Substitutions in an antibody Fv modelled against ribosomal protein L11 methyltransferase

The target was ribosomal protein L11 methyltransferase from a termite gut metagenome, possibly a single domain of it. The site comprised strands, a neighboring helix and adjoining loops.

Target sequence: MNYLEFTFHTIPSTEIIHDVLSAVLGEVGFDSFMEHECGIKGYIPKEAFNKEAMEEALRDFPLDDVRISYIWQEAEDKDWNEEWEKNRQ

Starting Fv: VH: DVQLVESGGGLVQPGGSRKLSCAASGFTISSYDMHWVRQAPEMGLEWVAYIYRASGYQYYGDTVKGRFTISRDNPKNTLFLQMTSLRSEDTAMYYCARELYNDRIYTDGLAYWGQGTSVTVSS VL: NIMLTQSPSSLAVSAGERVTMSCKSTQSLRSVSDGKSLLAWYQQKPGQSPKLLIYWGSTRYSGVPDRFTGSGSGTDFTLTINSVQPEDLAVYYCHQIFFPFTFGGGTKLEIK

Modelled complex:
Amino acid sequence: MNYLEFTFHTIPSTEIIHDVLSAVLGEVGFDSFMEHECGIKGYIPKEAFNKEAMEEALRDFPLDDVRISYIWQEAEDKDWNEEWEKNRQ
Amino acid sequence: DVQLVESGGGLVQPGGSRKLSCAASGFTISSYDMHWVRQAPEMGLEWVAYIYRASGYQYYGDTVKGRFTISRDNPKNTLFLQMTSLRSEDTAMYYCARELYNDRIYTDGLAYWGQGTSVTVSS
Amino acid sequence: NIMLTQSPSSLAVSAGERVTMSCKSTQSLRSVSDGKSLLAWYQQKPGQSPKLLIYWGSTRYSGVPDRFTGSGSGTDFTLTINSVQPEDLAVYYCHQIFFPFTFGGGTKLEIK
Repeated sequence: MNYLEFTFHTIPSTEIIHDVLSAVLGEVGFDSFMEHECGIKGYIPKEAFNKEAMEEALRDFPLDDVRISYIWQEAEDKDWNEEWEKNRQ
Repeated sequence: DVQLVESGGGLVQPGGSRKLSCAASGFTISSYDMHWVRQAPEMGLEWVAYIYRASGYQYYGDTVKGRFTISRDNPKNTLFLQMTSLRSEDTAMYYCARELYNDRIYTDGLAYWGQGTSVTVSS
Repeated sequence: NIMLTQSPSSLAVSAGERVTMSCKSTQSLRSVSDGKSLLAWYQQKPGQSPKLLIYWGSTRYSGVPDRFTGSGSGTDFTLTINSVQPEDLAVYYCHQIFFPFTFGGGTKLEIK
């Protein structure tokens, strides 16, 4: 399955803002997240991505005085079992 | 109309301190994200510092982190750059600049710039 | 940090010629799937402050002549001047507007 990887930058950058952002993005089809410097990374299947839905959710972000910007790319597919075995101790 | 006027530059010895001011008119300074950008003689532009309009949250370029502080005085509609531990490589024209919009999800360019104020750090 | 590399560092052309200059980033600057990118272009004429030309990769700022075109996406961006005028003598900078707001090294344009 092909994923899009988004890197979100929030201003301010706080754990609370990142948690709310993860919840908001989950509502529009993002299914996994990673902490990232000054924000989070989010992952969504390419077929599930709806730009208008995501942007509306970000504009309606439930915390005031938060600025959210993002960049994106196609995420690289990986064999999770092979990566797990390589990184085991 | 939007205007930005920098002041407070001049000659400073290495290790010294200097506080730059940027007087804003035509808009409320706390309503827009503001930046300091510098340009060493015959060199390119280097981003220096950023202050977020709402909370005053701050970011700094790696070359000035720990030595420079961006701040503002909202009642006076003025932006500041406090510089300490100055070095010869800090010699530059210092510009204040304002972002174009208040968009919460789109970043944009620096649409308004002051004329700059010159800082010379001479050993 | 996201680094920007501009090329060429300088060039000279005759008035009326088409000019292109490049800005490459170390990471993708795509903001939305419809082609907007977190990249801006500035013009700095001798003795003047920089002026915004292009933002979001390809959007002309108000009052910028149509001869200025921003294009590209992802990591590769181009500023094009379709018919260079004598007043276009300047240094041109790209600027990534995601984080931490870095500038490219500039391209100096001279008119023969």

All structures were modelled, so every effect on binding should be read as a prediction rather than a measurement. Numbering is sequential along each chain. Antibody residues are marked heavy or light, and the reference is the best design at each point, initially the starting Fv.

Heavy Tyr52Asn replaced a CDR-H2 ring that lay against target Ile11, Asp65 and Arg67. Computed binding was essentially unchanged. Asparagine retained only the Ile11 contact, suggesting that the ring's wider reach was dispensable.

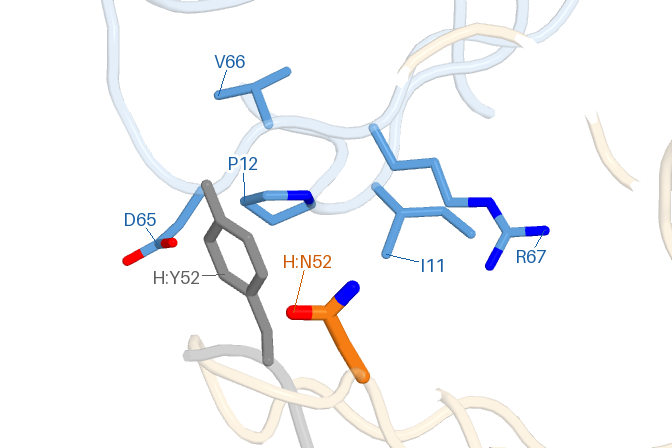
Heavy Tyr52Asn, with the old side chain in gray, the new one in orange, and target residues including Ile11, Asp65 and Arg67 in blue. Throughout, dashed lines are the polar contacts of just the one model drawn; the text follows the consensus of the predictions, so the two can differ.

Heavy Ile105Tyr altered a CDR-H3 residue resting on the target helix at Glu55, Leu58 and Arg59. The mutant ranked about level with the reference. Tyrosine only grazed the target, and the heavy Asp103 salt bridge to target Arg59 disappeared. The contacts did not explain why this was tolerated.

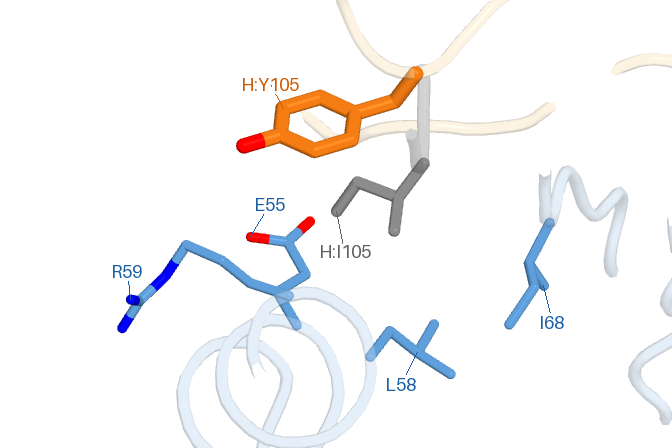
Heavy Ile105Tyr beside target Glu55, Leu58, Arg59 and Ile68.

Light Phe98Val removed a CDR-L3 ring that spanned target Thr7, His9, Ser69, Tyr70 and Ile71. Computed binding went down. The mutant could not be positioned reliably, so its contacts were uncertain, but valine was probably too small to cover the same strand surface.

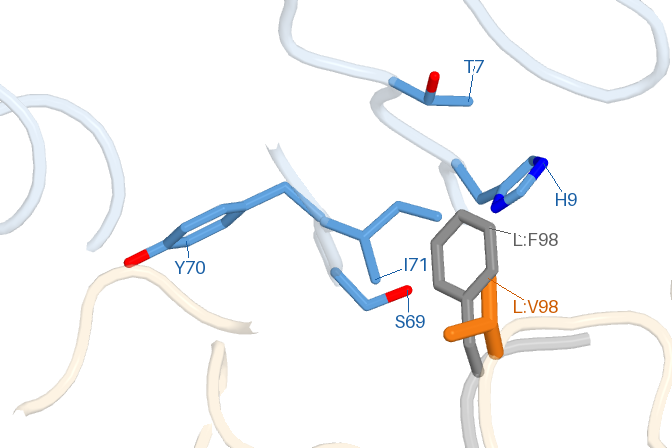
Light Phe98Val with target Thr7, His9, Ser69, Tyr70 and Ile71.

Light Arg30Val changed a CDR-L1 residue that leaned on target Trp72 and shared a backbone hydrogen bond with it. The ranking hardly moved. Valine preserved both interactions, which may explain the tolerance, although light Ser31 and Val32 lost backbone hydrogen bonds to the target.

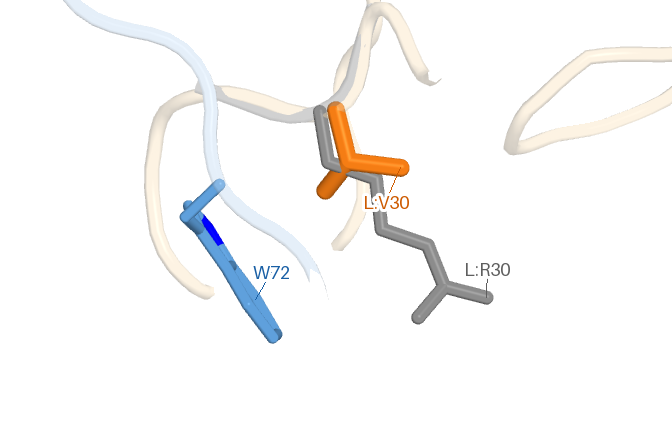
Light Arg30Val next to target Trp72.

Light Ser31Leu replaced a small polar residue that hydrogen-bonded with target Tyr70. The modelled interaction became much stronger, and this mutant became the reference. Leucine lay against Tyr70 while its backbone bonded to target Trp72, a bond that light Val32 gave up. Light Val32 also reached target Phe6, and heavy Ile105 and Tyr106 gained contact with target Ile68 and Tyr70, respectively. Covering the aromatic ring with a nonpolar side chain probably helped seat both loops.

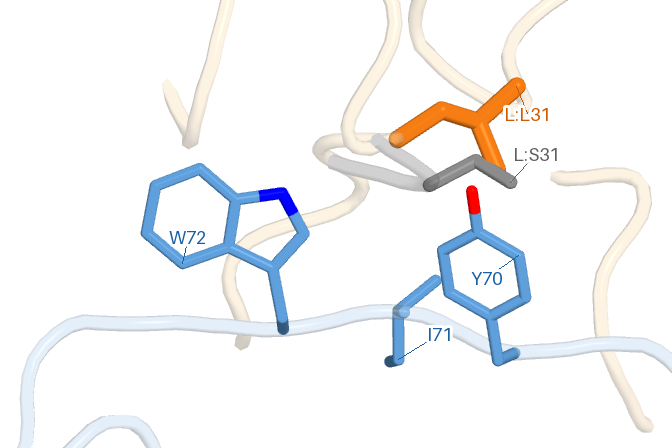
Light Ser31Leu alongside target Tyr70, Ile71 and Trp72.

In heavy Tyr106Ser/light Asp34Val, the original tyrosine had hydrogen-bonded to target Glu55 and contacted Tyr70, while the aspartate had only brushed target Lys51. The pair was disfavored by the calculation. Serine made marginal contact with target Arg59, and valine stayed at the fringe of Lys51. Losing either the ring or a negative charge near lysine could have been responsible.

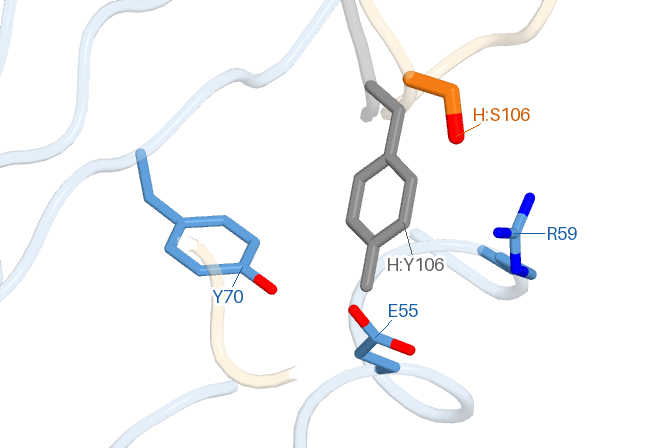
Heavy Tyr106Ser near target Glu55, Arg59 and Tyr70.

Heavy Tyr57Lys exchanged a CDR-H2 ring that covered target Ile11 and Pro12. Computed binding fell sharply. Lysine scarcely reached Pro12, and nearby heavy Tyr59 lost its hold on target Thr10 and Cys38. A flexible, charged side chain was probably a poor cover for this nonpolar patch.

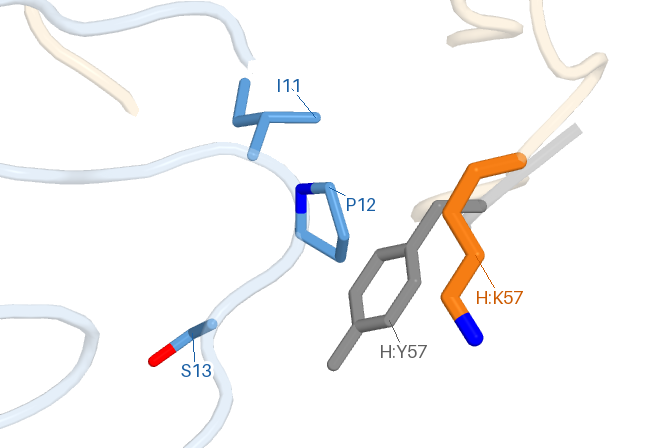
Heavy Tyr57Lys with target Ile11, Pro12 and Ser13.

Light Phe99Asp replaced a CDR-L3 ring in contact with target His9 and Cys38. This mutant ranked lower. Aspartate kept only His9, and heavy Tyr59 lost interactions with target Thr10 and Ile11. The cost of partly burying a carboxylate was a plausible cause.

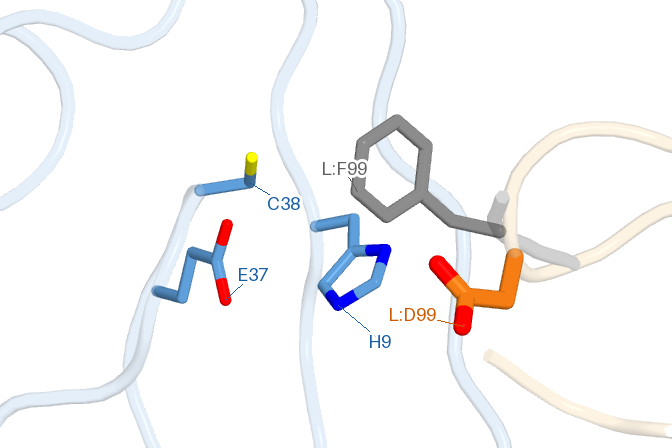
Light Phe99Asp beside target His9, Glu37 and Cys38.

Light Arg30Val was tested again, now beside light Leu31, with the arginine still resting on target Trp72 and pairing with its backbone. The modelled interaction became much weaker. Valine touched Trp72 without the hydrogen bond, and light Val32 lost contact with target Met54 and Glu55. Because the same substitution had been neutral earlier, the leucine-bearing loop appeared less able to accommodate it.

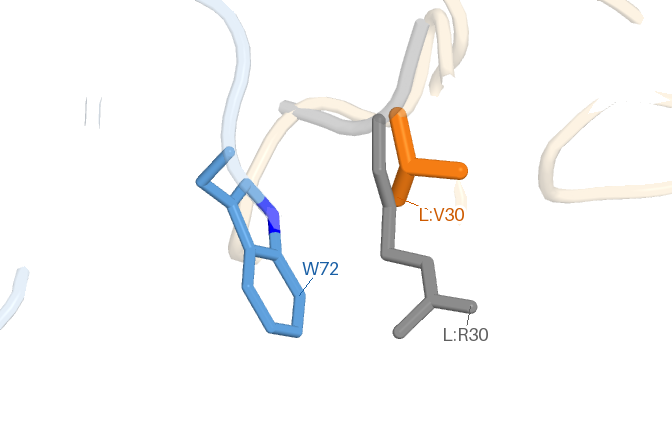
Light Arg30Val and target Trp72.

Light Val32Ala shortened a side chain nestled among target Phe6, Phe49, Lys51, Met54, Glu55 and Tyr70. Computed binding declined. Alanine kept the backbone hydrogen bond to Tyr70 but no longer reached Phe6, Met54 or Glu55, probably leaving this largely hydrophobic pocket underfilled.

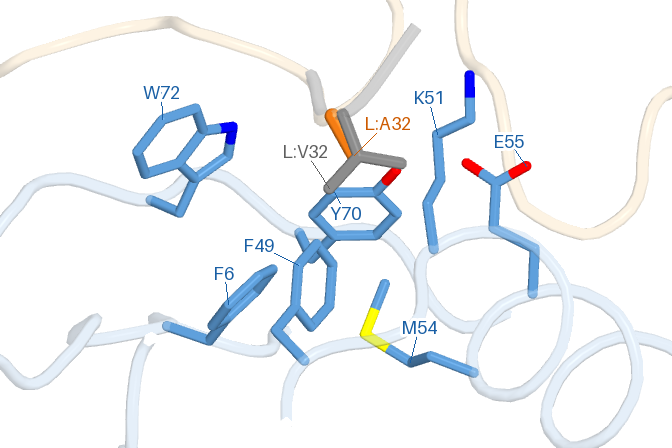
Light Val32Ala among target Phe6, Phe49, Lys51, Met54, Glu55 and Tyr70.

Heavy Tyr106Ile removed the ring that touched target Tyr70 and hydrogen-bonded to Glu55. The calculation showed no clear preference. Isoleucine only skimmed target Glu55 and Arg59, so the tyrosine's contacts seemed nonessential. The earlier decline with heavy Tyr106Ser/light Asp34Val may therefore have reflected serine's small size or the light-chain substitution.

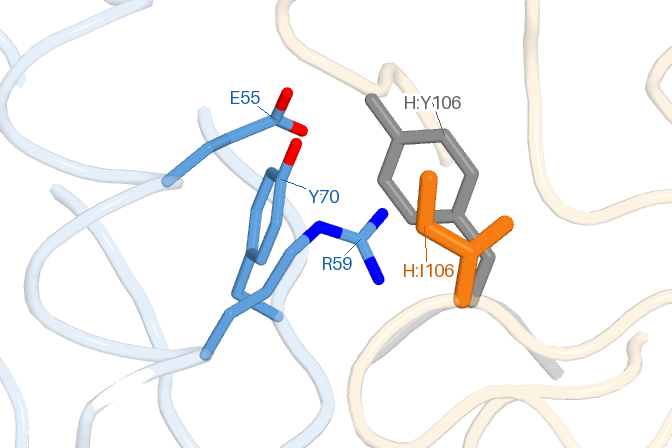
Heavy Tyr106Ile near target Glu55, Arg59 and Tyr70.

Light Leu38Met changed a residue in glancing contact with target Tyr70 and Ile71. Computed binding stayed about the same. Methionine settled against Ile71, but this exchange of similar nonpolar groups apparently added little.

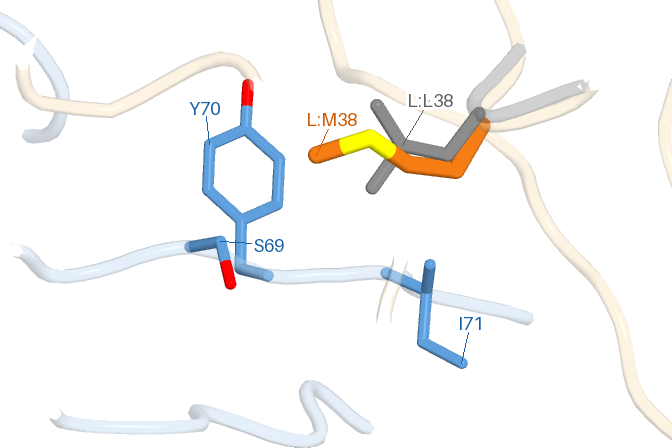
Light Leu38Met alongside target Ser69, Tyr70 and Ile71.

Heavy Glu99Gly removed a CDR-H3 carboxylate that formed a salt bridge with target Arg67. The mutant ranked alongside the reference, which was retained. Glycine made no persistent target contact. Heavy Asp33, which also paired with Arg67, may have made the bridge redundant.

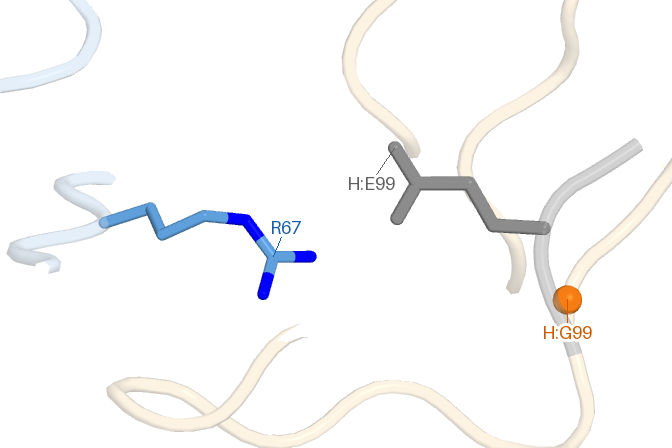
Heavy Glu99Gly with target Arg67.

Heavy Ser55Thr/light Phe99Leu changed a serine at the edge of target Pro12 and the ring touching target His9 and Cys38. Computed binding went up, and both substitutions entered the reference. Threonine remained peripheral, whereas leucine contacted target Ile11 and hydrogen-bonded through its backbone to His9. Light Arg30 lost its backbone bond to target Trp72, so that bond was evidently not indispensable. The leucine contacts offered a plausible explanation for the gain, but neither substitution was tested alone.

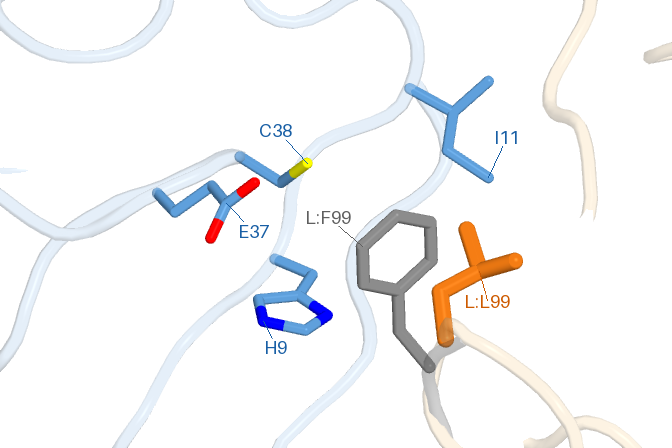
Light Phe99Leu beside target His9, Ile11, Glu37 and Cys38.

Light Val32Phe enlarged the residue in the pocket between the target helix and strands, where its backbone bonded to Tyr70. The calculation strongly disfavored it. Phenylalanine reached target Leu4 but lost Met54, Glu55 and Tyr70, and heavy Tyr106 also parted from Tyr70. Together with the alanine result, this suggested a pocket suited to roughly the size of valine.

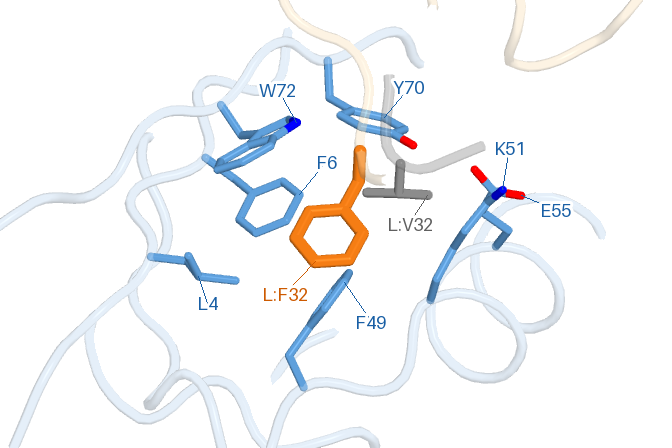
Light Val32Phe among target Leu4, Phe6, Phe49, Lys51, Tyr70 and Trp72.

Heavy Thr107Arg replaced a CDR-H3 residue that hydrogen-bonded to target Arg67. The mutant ranked higher and became the reference. The new arginine lay against Arg67 despite their like charges, and heavy Tyr50 lost its hydrogen bond to that residue. Light Arg30 regained its backbone bond to target Trp72, and light Leu38 closed against target Ile71. Arginines can stack, and the acidic heavy Asp33 and Glu99 may have offset the repulsion.

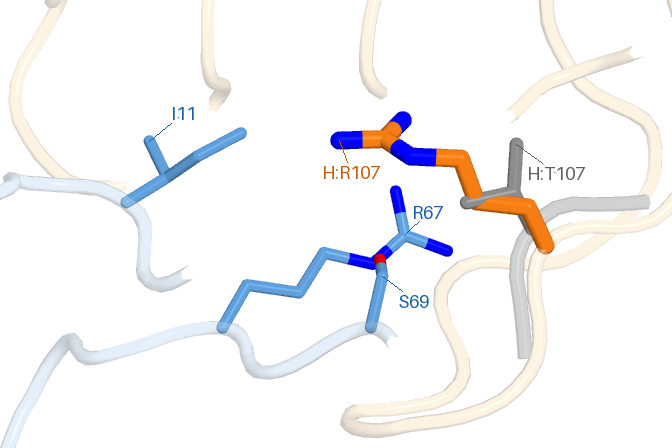
Heavy Thr107Arg with target Ile11, Arg67 and Ser69.

Heavy Asp33Glu/light Ser33Pro altered a CDR-H1 salt-bridge partner of target Arg67 and a CDR-L1 serine that just reached target Glu55. The modelled interaction weakened greatly. Glutamate preserved the bridge and proline met target Lys51, but heavy Arg104 lost interactions with target Arg59 and Phe61 while gaining a backbone bond to Arg67. The longer acid may have displaced CDR-H3, or proline may have strained CDR-L1; their effects could not be separated.

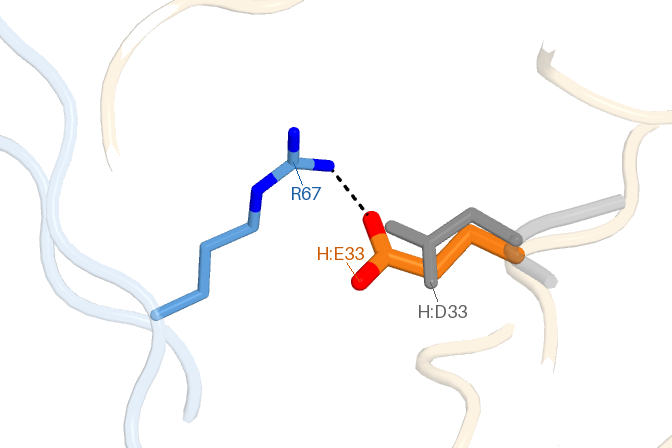
Heavy Asp33Glu next to target Arg67.

The best design overall carried heavy Ser55Thr/Thr107Arg and light Ser31Leu/Phe99Leu. It ranked far higher than the starting Fv, and its interface was predicted with confidence.

Final Fv: VH: DVQLVESGGGLVQPGGSRKLSCAASGFTISSYDMHWVRQAPEMGLEWVAYIYRATGYQYYGDTVKGRFTISRDNPKNTLFLQMTSLRSEDTAMYYCARELYNDRIYRDGLAYWGQGTSVTVSS VL: NIMLTQSPSSLAVSAGERVTMSCKSTQSLRLVSDGKSLLAWYQQKPGQSPKLLIYWGSTRYSGVPDRFTGSGSGTDFTLTINSVQPEDLAVYYCHQIFLPFTFGGGTKLEIK

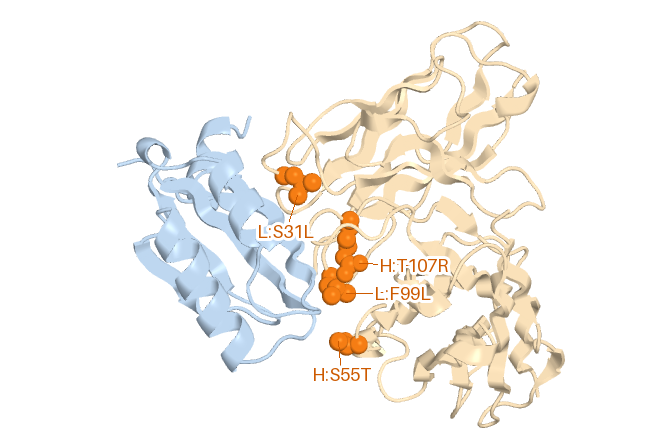
The final complex, with the target in pale blue, the Fv in pale orange and side chains differing from the start as orange spheres.

Overall, the predictions favored closely fitted nonpolar side chains over the target's strands and the pocket beside its helix. On the light chain, this meant leucine at 31 against target Tyr70, valine at 32 in the pocket, an aromatic ring at 98 across the strands, and a hydrophobic residue at 99, with leucine favored in combination with heavy Thr55. Once light Leu31 was present, arginine was strongly preferred to valine at light 30.

On the heavy chain, the predictions favored tyrosine at 57 over target Pro12 and arginine at 107 beside target Arg67, with acidic residues nearby. Heavy Arg104 bonded to the target backbone between Arg59 and Ile68, although its importance was never tested by substitution. Heavy 52, 99, 105 and 106 and light 38 each tolerated a replacement without gain. The calculations argued against placing charge at heavy 57 or light 99, shrinking light 98, making light 32 smaller or much larger, and combining a longer acid at heavy 33 with proline at light 33.